Designing an antibody Fv against a Devosia DUF86 protein

The surface covered by the starting antibody consists of neighboring stretches of two helices and an adjoining loop, where nonpolar side chains lie beside acidic ones. It belongs to a DUF86 domain-containing protein from an unclassified Devosia. All structures and outcomes described here are computed, so they represent a model's expectation of binding and not a measurement.

Target sequence: MIDERLAVYLDVMKDASAHAMAFVEGLSKDEFLRDEKTKAAVAMCFIRIGEGTARIEQRLPDFIAGHPDWPWNEIRAMRNRSAHDYEQLNFDTIWVTLHTSVPRLYALIDALGPLDPRDHSGS

Starting Fv: VH: QVQLQQSGAELVKPGASVKLSCTPSGFSSYLFVAQWVKQRPEQGLEWIGRISPLIGDAKYDPKFQGKATITADTSSNTAYLQLSSLTSEDTAVYYCASREFYPGQSGGLAYWGQGTTVTVSS VL: DIEMTQSPSSLGVSVGEKVTMSCKSSQNLSDSSDGINYLAWYQQKPGQSPKLLIYWASTRDSGVPDRFTGTGSGTDFTLTISSVKAEDLAVYYCQQNYGRPLTFGAGTKLELK

Here is the predicted structure of the unmutated complex.
């Protein structure tokens, strides 16, 4: 049975991951590095992902332990990189994360899909 | 498999408006970003603009500002292209296209709809 | 806007011939931060939608035969078909996705002699 809080946290993280990818769709790295609005939007997405992860760690640690192949360390690092002084953020690292850990996180959450543990298929 | 389903052909009079639609189907449609491309008969391809239905933030080629309005419905993941004040120059096939969802954000337009023919005749 | 110039505008070929077509951009398509050349090639057969062949100047899209080869960098790019098949008769477009608006070349039409 999926905890209702877990579903909420994962949904926020999935939504933030999708928004981050959509904000940078079609940009080259040079375009991204020059786009202050997009950089700010992505930084906020990283904060939302990291906050969702922190709540899962605090309240639902068994989920973390059950999914050791998920990029938890990189996700924690995303929040730390985004939550500090915005003007000292490393956007080269954020760009790499946008094209590695973010798409992977989205795919991992999406693969959990419509799994409501209270409803089995069939009838 | 991802498919981009476009609305049907339109025969319209000069000065009218038309609204075309594009709906993705298949996996990963949540990440869909619609690109609109115009092709006049026996002519090349022109990029009109793009929208993410998730974000709703349209971007345009300046040449199409005032001619084209790109919108989306987030709940249905559908993108729209509205063309106003139609003239014979607007007679074309209008394509909806999209990049690869993973990781191909810069890899080109991997998915194309079937195209919608708009014919403007008096 | 980044102008894309293709040559020749049309090309008559026989099955089995090697063909080469050119695409030139008005500015450098290489991103200094990642070294990628943001240039794509599309094939469009009569009555069909365009089909992506090559992206990043030289990377074939999934399922594209290896007789199609993209080369070049910066402002000068080439699509080569090593041995033309009848099914390759189409118009070929290059397209930059380095900057907005995205722009296409006028196309090279490949016709049977």

The prefixes H: and L: mark heavy- and light-chain residues, numbered sequentially along each chain, and unprefixed residues are the target's. Each mutant is made from, and compared with, the best design so far, called the incumbent.

1. H:R99Q alters a CDR-H3 arginine that lies against E25 and forms a salt bridge with it. The change is predicted to impair binding severely. The model cannot place the mutant reliably, which suggests that a neutral amide is a poor substitute for a positive charge beside this glutamate.

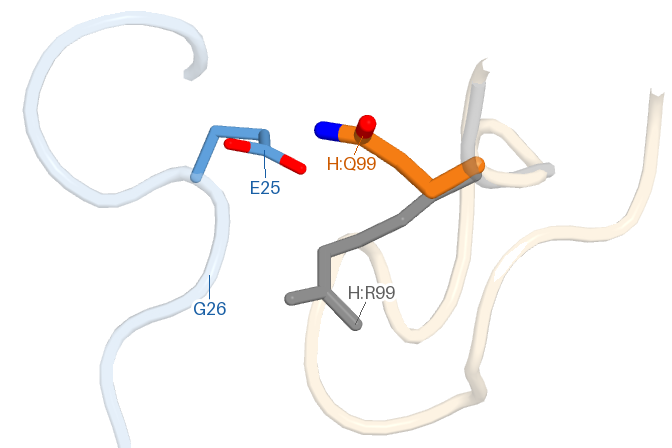
H:R99Q is overlaid on the earlier pose near E25 and G26, with the old side chain gray, the new one orange and target residues blue. Dashes in these pictures mark polar contacts in a single prediction; a bond that most other predictions lack is treated as absent in the text.

2. H:S52A/L:S33W replaces a CDR-H2 serine that grazes A22 and a CDR-L1 serine that rests on K29 and hydrogen-bonds to D30. The pair is computed to be strongly unfavorable. No dependable structure emerges. Tryptophan may be too bulky for the serine's place, but the two changes cannot be judged separately.

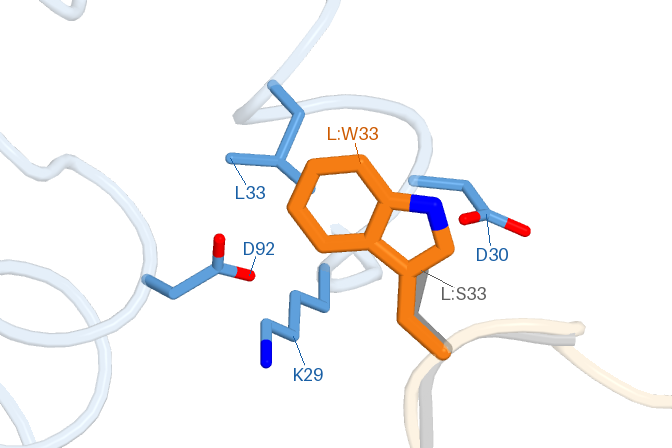
L:S33W is overlaid on the earlier pose near K29, D30, L33 and D92.

3. H:R50H/L:S33K changes the same light-chain serine together with a CDR-H2 arginine that also forms a salt bridge with E25. The mutant is less likely to bind, by the model, and its placement is uncertain. A shorter, mostly neutral histidine would probably lose the bridge, while the lysine could be repelled by K29.

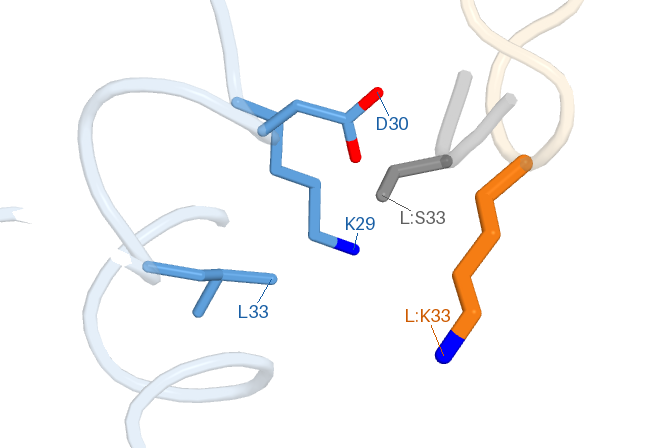
L:S33K is overlaid on the earlier pose near K29, D30 and L33.

4. L:D31P replaces a CDR-L1 aspartate that hydrogen-bonds to the backbone of K29 and D30 and lies against the like-charged D30. The mutant is predicted to bind more tightly and becomes the incumbent. Proline only brushes D30, and H:Q105 gains contact with H99. Relief of repulsion between the two carboxylates plausibly outweighs the lost hydrogen bonds.

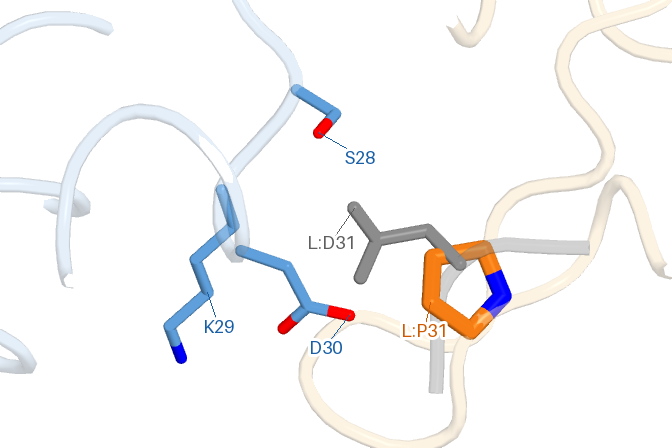
L:D31P is shown beside S28, K29 and D30.

5. H:I55K exchanges a CDR-H2 isoleucine seated on A22 and F23. By the score, the result is far inferior. The model finds no convincing arrangement of the complex, presumably because a charged, flexible side chain suits this nonpolar patch poorly.

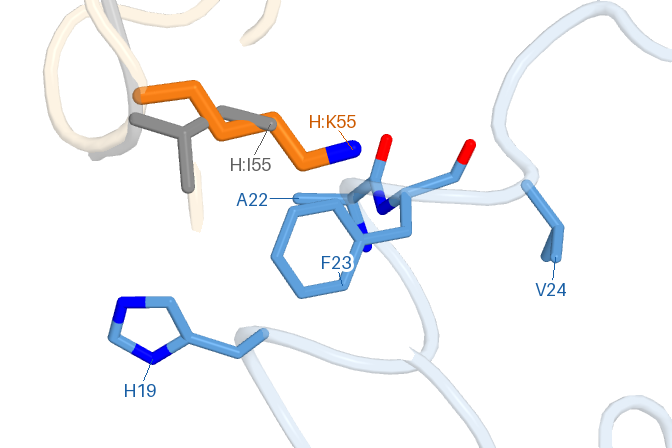
H:I55K is overlaid on the earlier pose near H19, A22, F23 and V24.

6. L:D34N neutralizes a CDR-L1 aspartate at the fringe of K29. The change is computed to be unfavorable. Asparagine makes no persistent contact with the target, so a weak attraction to the lysine may have been lost with nothing to replace it.

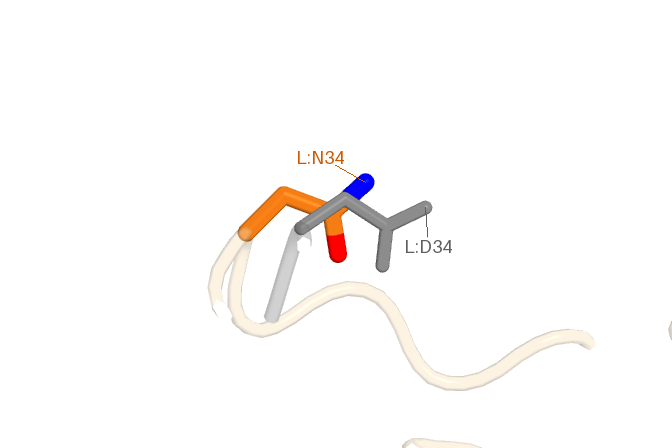
L:D34N is shown with the old binder overlaid on the new pose and no target residue close enough to draw.

7. H:Y30K replaces a CDR-H1 tyrosine lying against A18 and Y106. The model rates this mutant more likely to bind, and it is carried forward. Lysine forms a salt bridge with D15, apparently a better use of this edge of the site than aromatic packing.

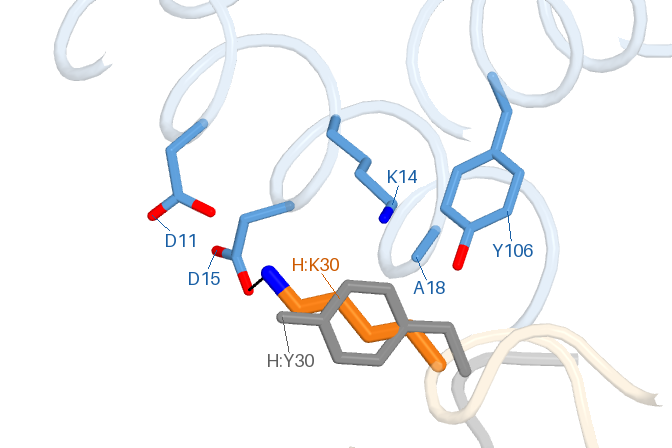
H:Y30K is shown with D15, A18 and Y106 among the surrounding residues.

8. H:R99G/L:D34N removes the CDR-H3 arginine paired with E25, along with the aspartate that now skims K29 and W95. Binding is predicted to be weaker. Neither new residue holds a contact, and H:Q35 loses its hydrogen bond to E25. Losing the salt bridge probably matters, although L:D34N is already unfavorable alone.

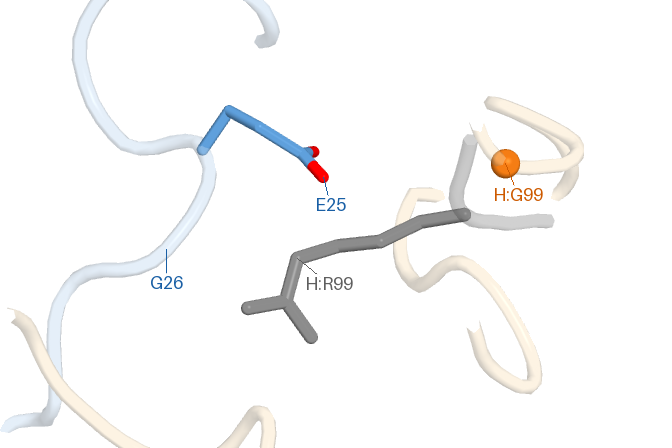
H:R99G is shown beside E25 and G26.

9. H:E100H/H:Q105F changes two CDR-H3 residues, a glutamate with no stable target contact and a glutamine that touches and hydrogen-bonds to H99. The mutant is superior by the score and takes over as incumbent. The histidine also stays clear of the target, whereas phenylalanine nestles among M21, V24, H99 and P103, and L:S33 gains a backbone hydrogen bond to K29. Filling a largely nonpolar site between the helices is a likely explanation, though removing a negative charge may also help.

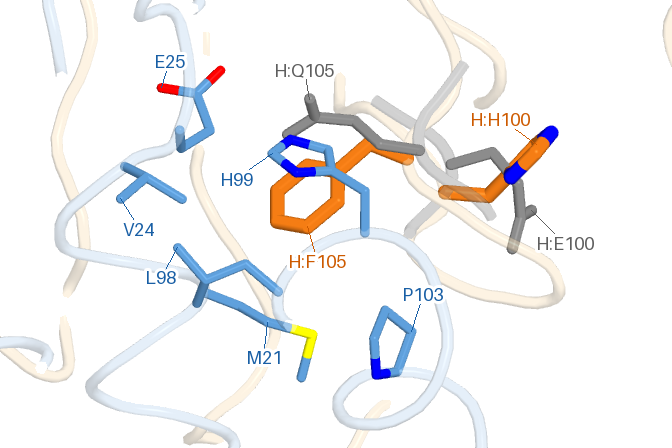
H:Q105F and H:E100H are shown with M21, V24, E25, H99 and P103.

10. H:S52T/H:S106R/L:D34I alters the serine grazing A22, a CDR-H3 serine without lasting contacts, and the aspartate now resting on K29. Together they are predicted to improve binding, and all three are kept. Threonine settles on A22, and isoleucine on V96 and H99. Arginine hydrogen-bonds to the backbone of V24 and L27 and lies along G26 and H99, while H:F101 gains contact with A107. Around E25, H:R50 trades its salt bridge for packing and a backbone hydrogen bond, H:Q35 loses its hydrogen bond, and H:R99 loses its packing. The broader coverage seems to repay these losses, but no single change can be credited.

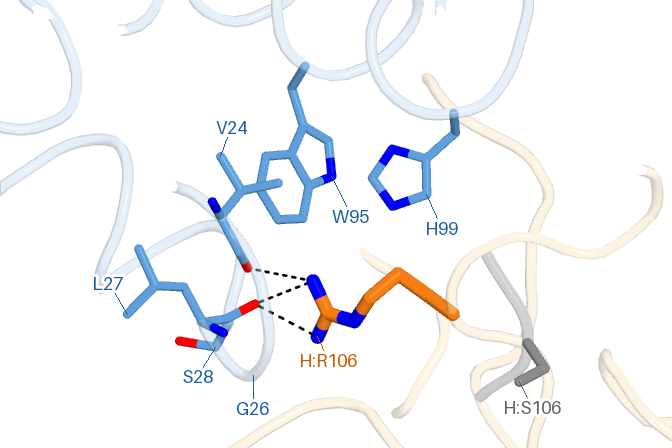
H:S106R is shown among V24, G26, L27, S28, W95 and H99.

11. H:F101Q/L:P31D replaces a CDR-H3 phenylalanine touching M21, Y106 and A107, and reverts the proline, now against K29. The combination is computed to be favorable and becomes the incumbent. The aspartate hydrogen-bonds to W95, and H:R106 gains a hydrogen bond to H99. Glutamine makes no steady contact, H:Y102 leaves P103 and R104, and H:F105 leaves V24. CDR-L1 appears to have shifted since mutant 4, offering aspartate a bonding partner instead of a like charge. The contacts reveal no benefit from the glutamine.

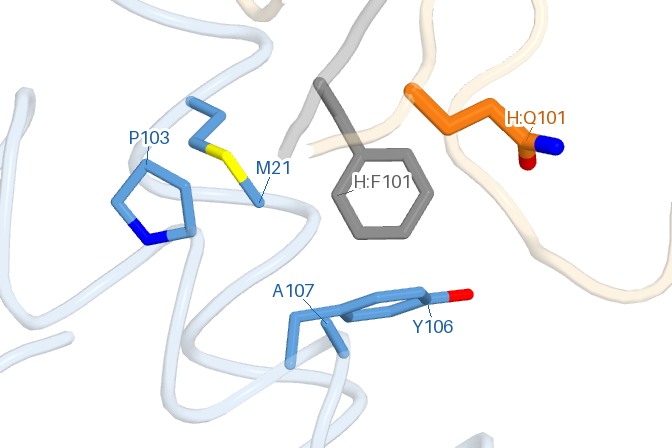
H:F101Q is shown near M21, P103, Y106 and A107.

12. H:S28F/H:S29D/H:L31K changes three CDR-H1 residues: a serine just reaching Y106, a serine without stable contacts, and a leucine lying on A18 and Y106. The model considers the mutant less likely to bind. Phenylalanine finds no partner. Aspartate and lysine both hydrogen-bond to Y106, and lysine lies against it, but this position's contact with A18 disappears, as does the bond between H:R106 and H99. The new polar contacts may not cover those losses.

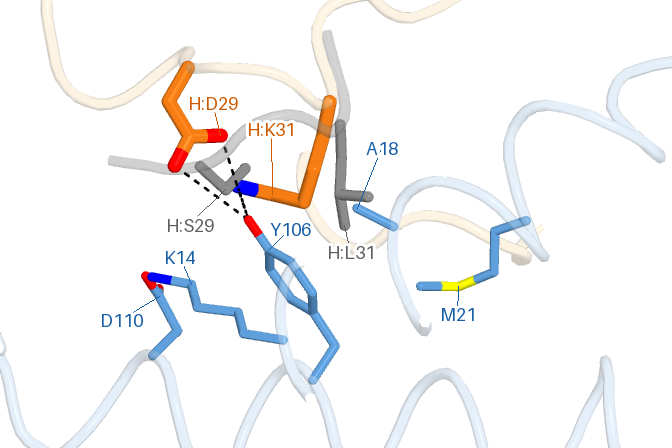
H:L31K and H:S29D are shown near K14, A18, M21, Y106 and D110.

13. H:Y102L replaces a CDR-H3 tyrosine resting on Y106 and A107. Predicted binding is essentially unchanged, so the incumbent stands. Leucine touches both residues and P103, suggesting that nonpolar bulk suffices here without a ring or hydroxyl.

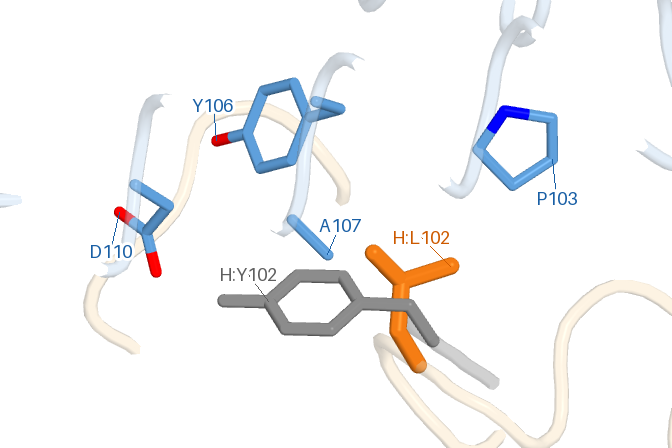
H:Y102L is shown with P103, Y106, A107 and D110.

14. L:D31S shortens and neutralizes the aspartate bonded to W95. The mutant is predicted to bind much more weakly. Serine holds no contact, and H:R106 loses both its hydrogen bond and its packing with H99. In this pose, the aspartate seems to steady neighboring contacts as well as its own.

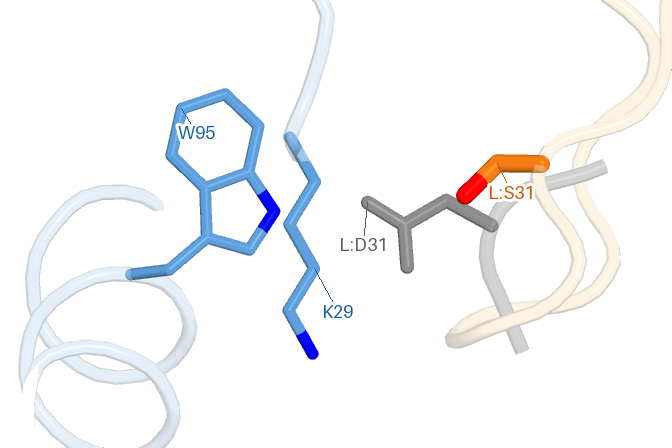
L:D31S is shown beside K29 and W95.

15. L:D31L/L:S33V/L:Y38W changes that aspartate and two CDR-L1 neighbors, a serine lightly touching K29, W95 and V96 and a tyrosine lightly touching W95 and H99. The set is computed to be highly unfavorable. Leucine merely grazes W95, valine grazes V96, tryptophan makes no lasting contact, and L:I34 loses H99. Removal of the aspartate could explain much of this, given mutant 14.

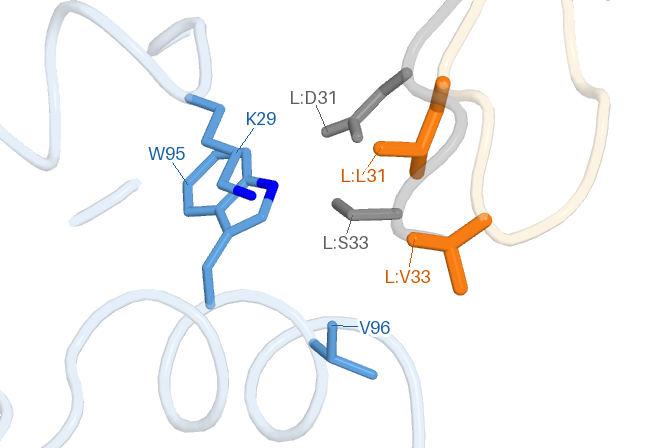
L:D31L and L:S33V are shown near K29, W95 and V96.

The best design overall is mutant 11, which carries H:Y30K/H:S52T/H:E100H/H:F101Q/H:Q105F/H:S106R/L:D34I. It is far superior to the start by the score, and its interface is modelled with confidence.

Final Fv: VH: QVQLQQSGAELVKPGASVKLSCTPSGFSSKLFVAQWVKQRPEQGLEWIGRITPLIGDAKYDPKFQGKATITADTSSNTAYLQLSSLTSEDTAVYYCASRHQYPGFRGGLAYWGQGTTVTVSS VL: DIEMTQSPSSLGVSVGEKVTMSCKSSQNLSDSSIGINYLAWYQQKPGQSPKLLIYWASTRDSGVPDRFTGTGSGTDFTLTISSVKAEDLAVYYCQQNYGRPLTFGAGTKLELK

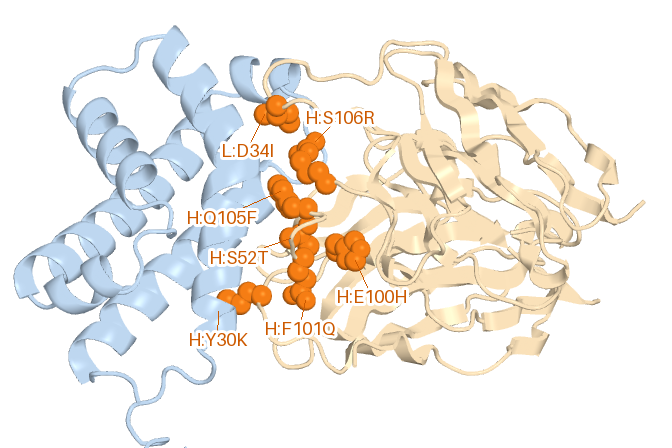
The final complex is shown with the target pale blue, the binder pale orange and side chains that differ from the start as orange spheres.

On this target, the predictions favor positive charges facing acidic residues, with arginine at H:99 for E25 and lysine at H:30 for D15. Arginines at H:50 and H:106 add hydrogen bonds to the backbone in and beside the target's loop. Nonpolar side chains suit the helical faces: H:I55 on A22 and F23, H:L31 on A18 and Y106, H:F105 on M21 and H99, L:I34 on V96 and H99, and tyrosine or leucine at H:102 on Y106 and A107. Of these assignments, those at H:30, H:55, H:99 and H:102 rest on single changes, and the others on combined ones. Aspartate is favored at L:31 when it can reach W95, but not when it sits beside D30. The predictions advise against removing the charge at H:99, putting a charge on the A22 and F23 patch, and giving up the hydrogen bond to W95.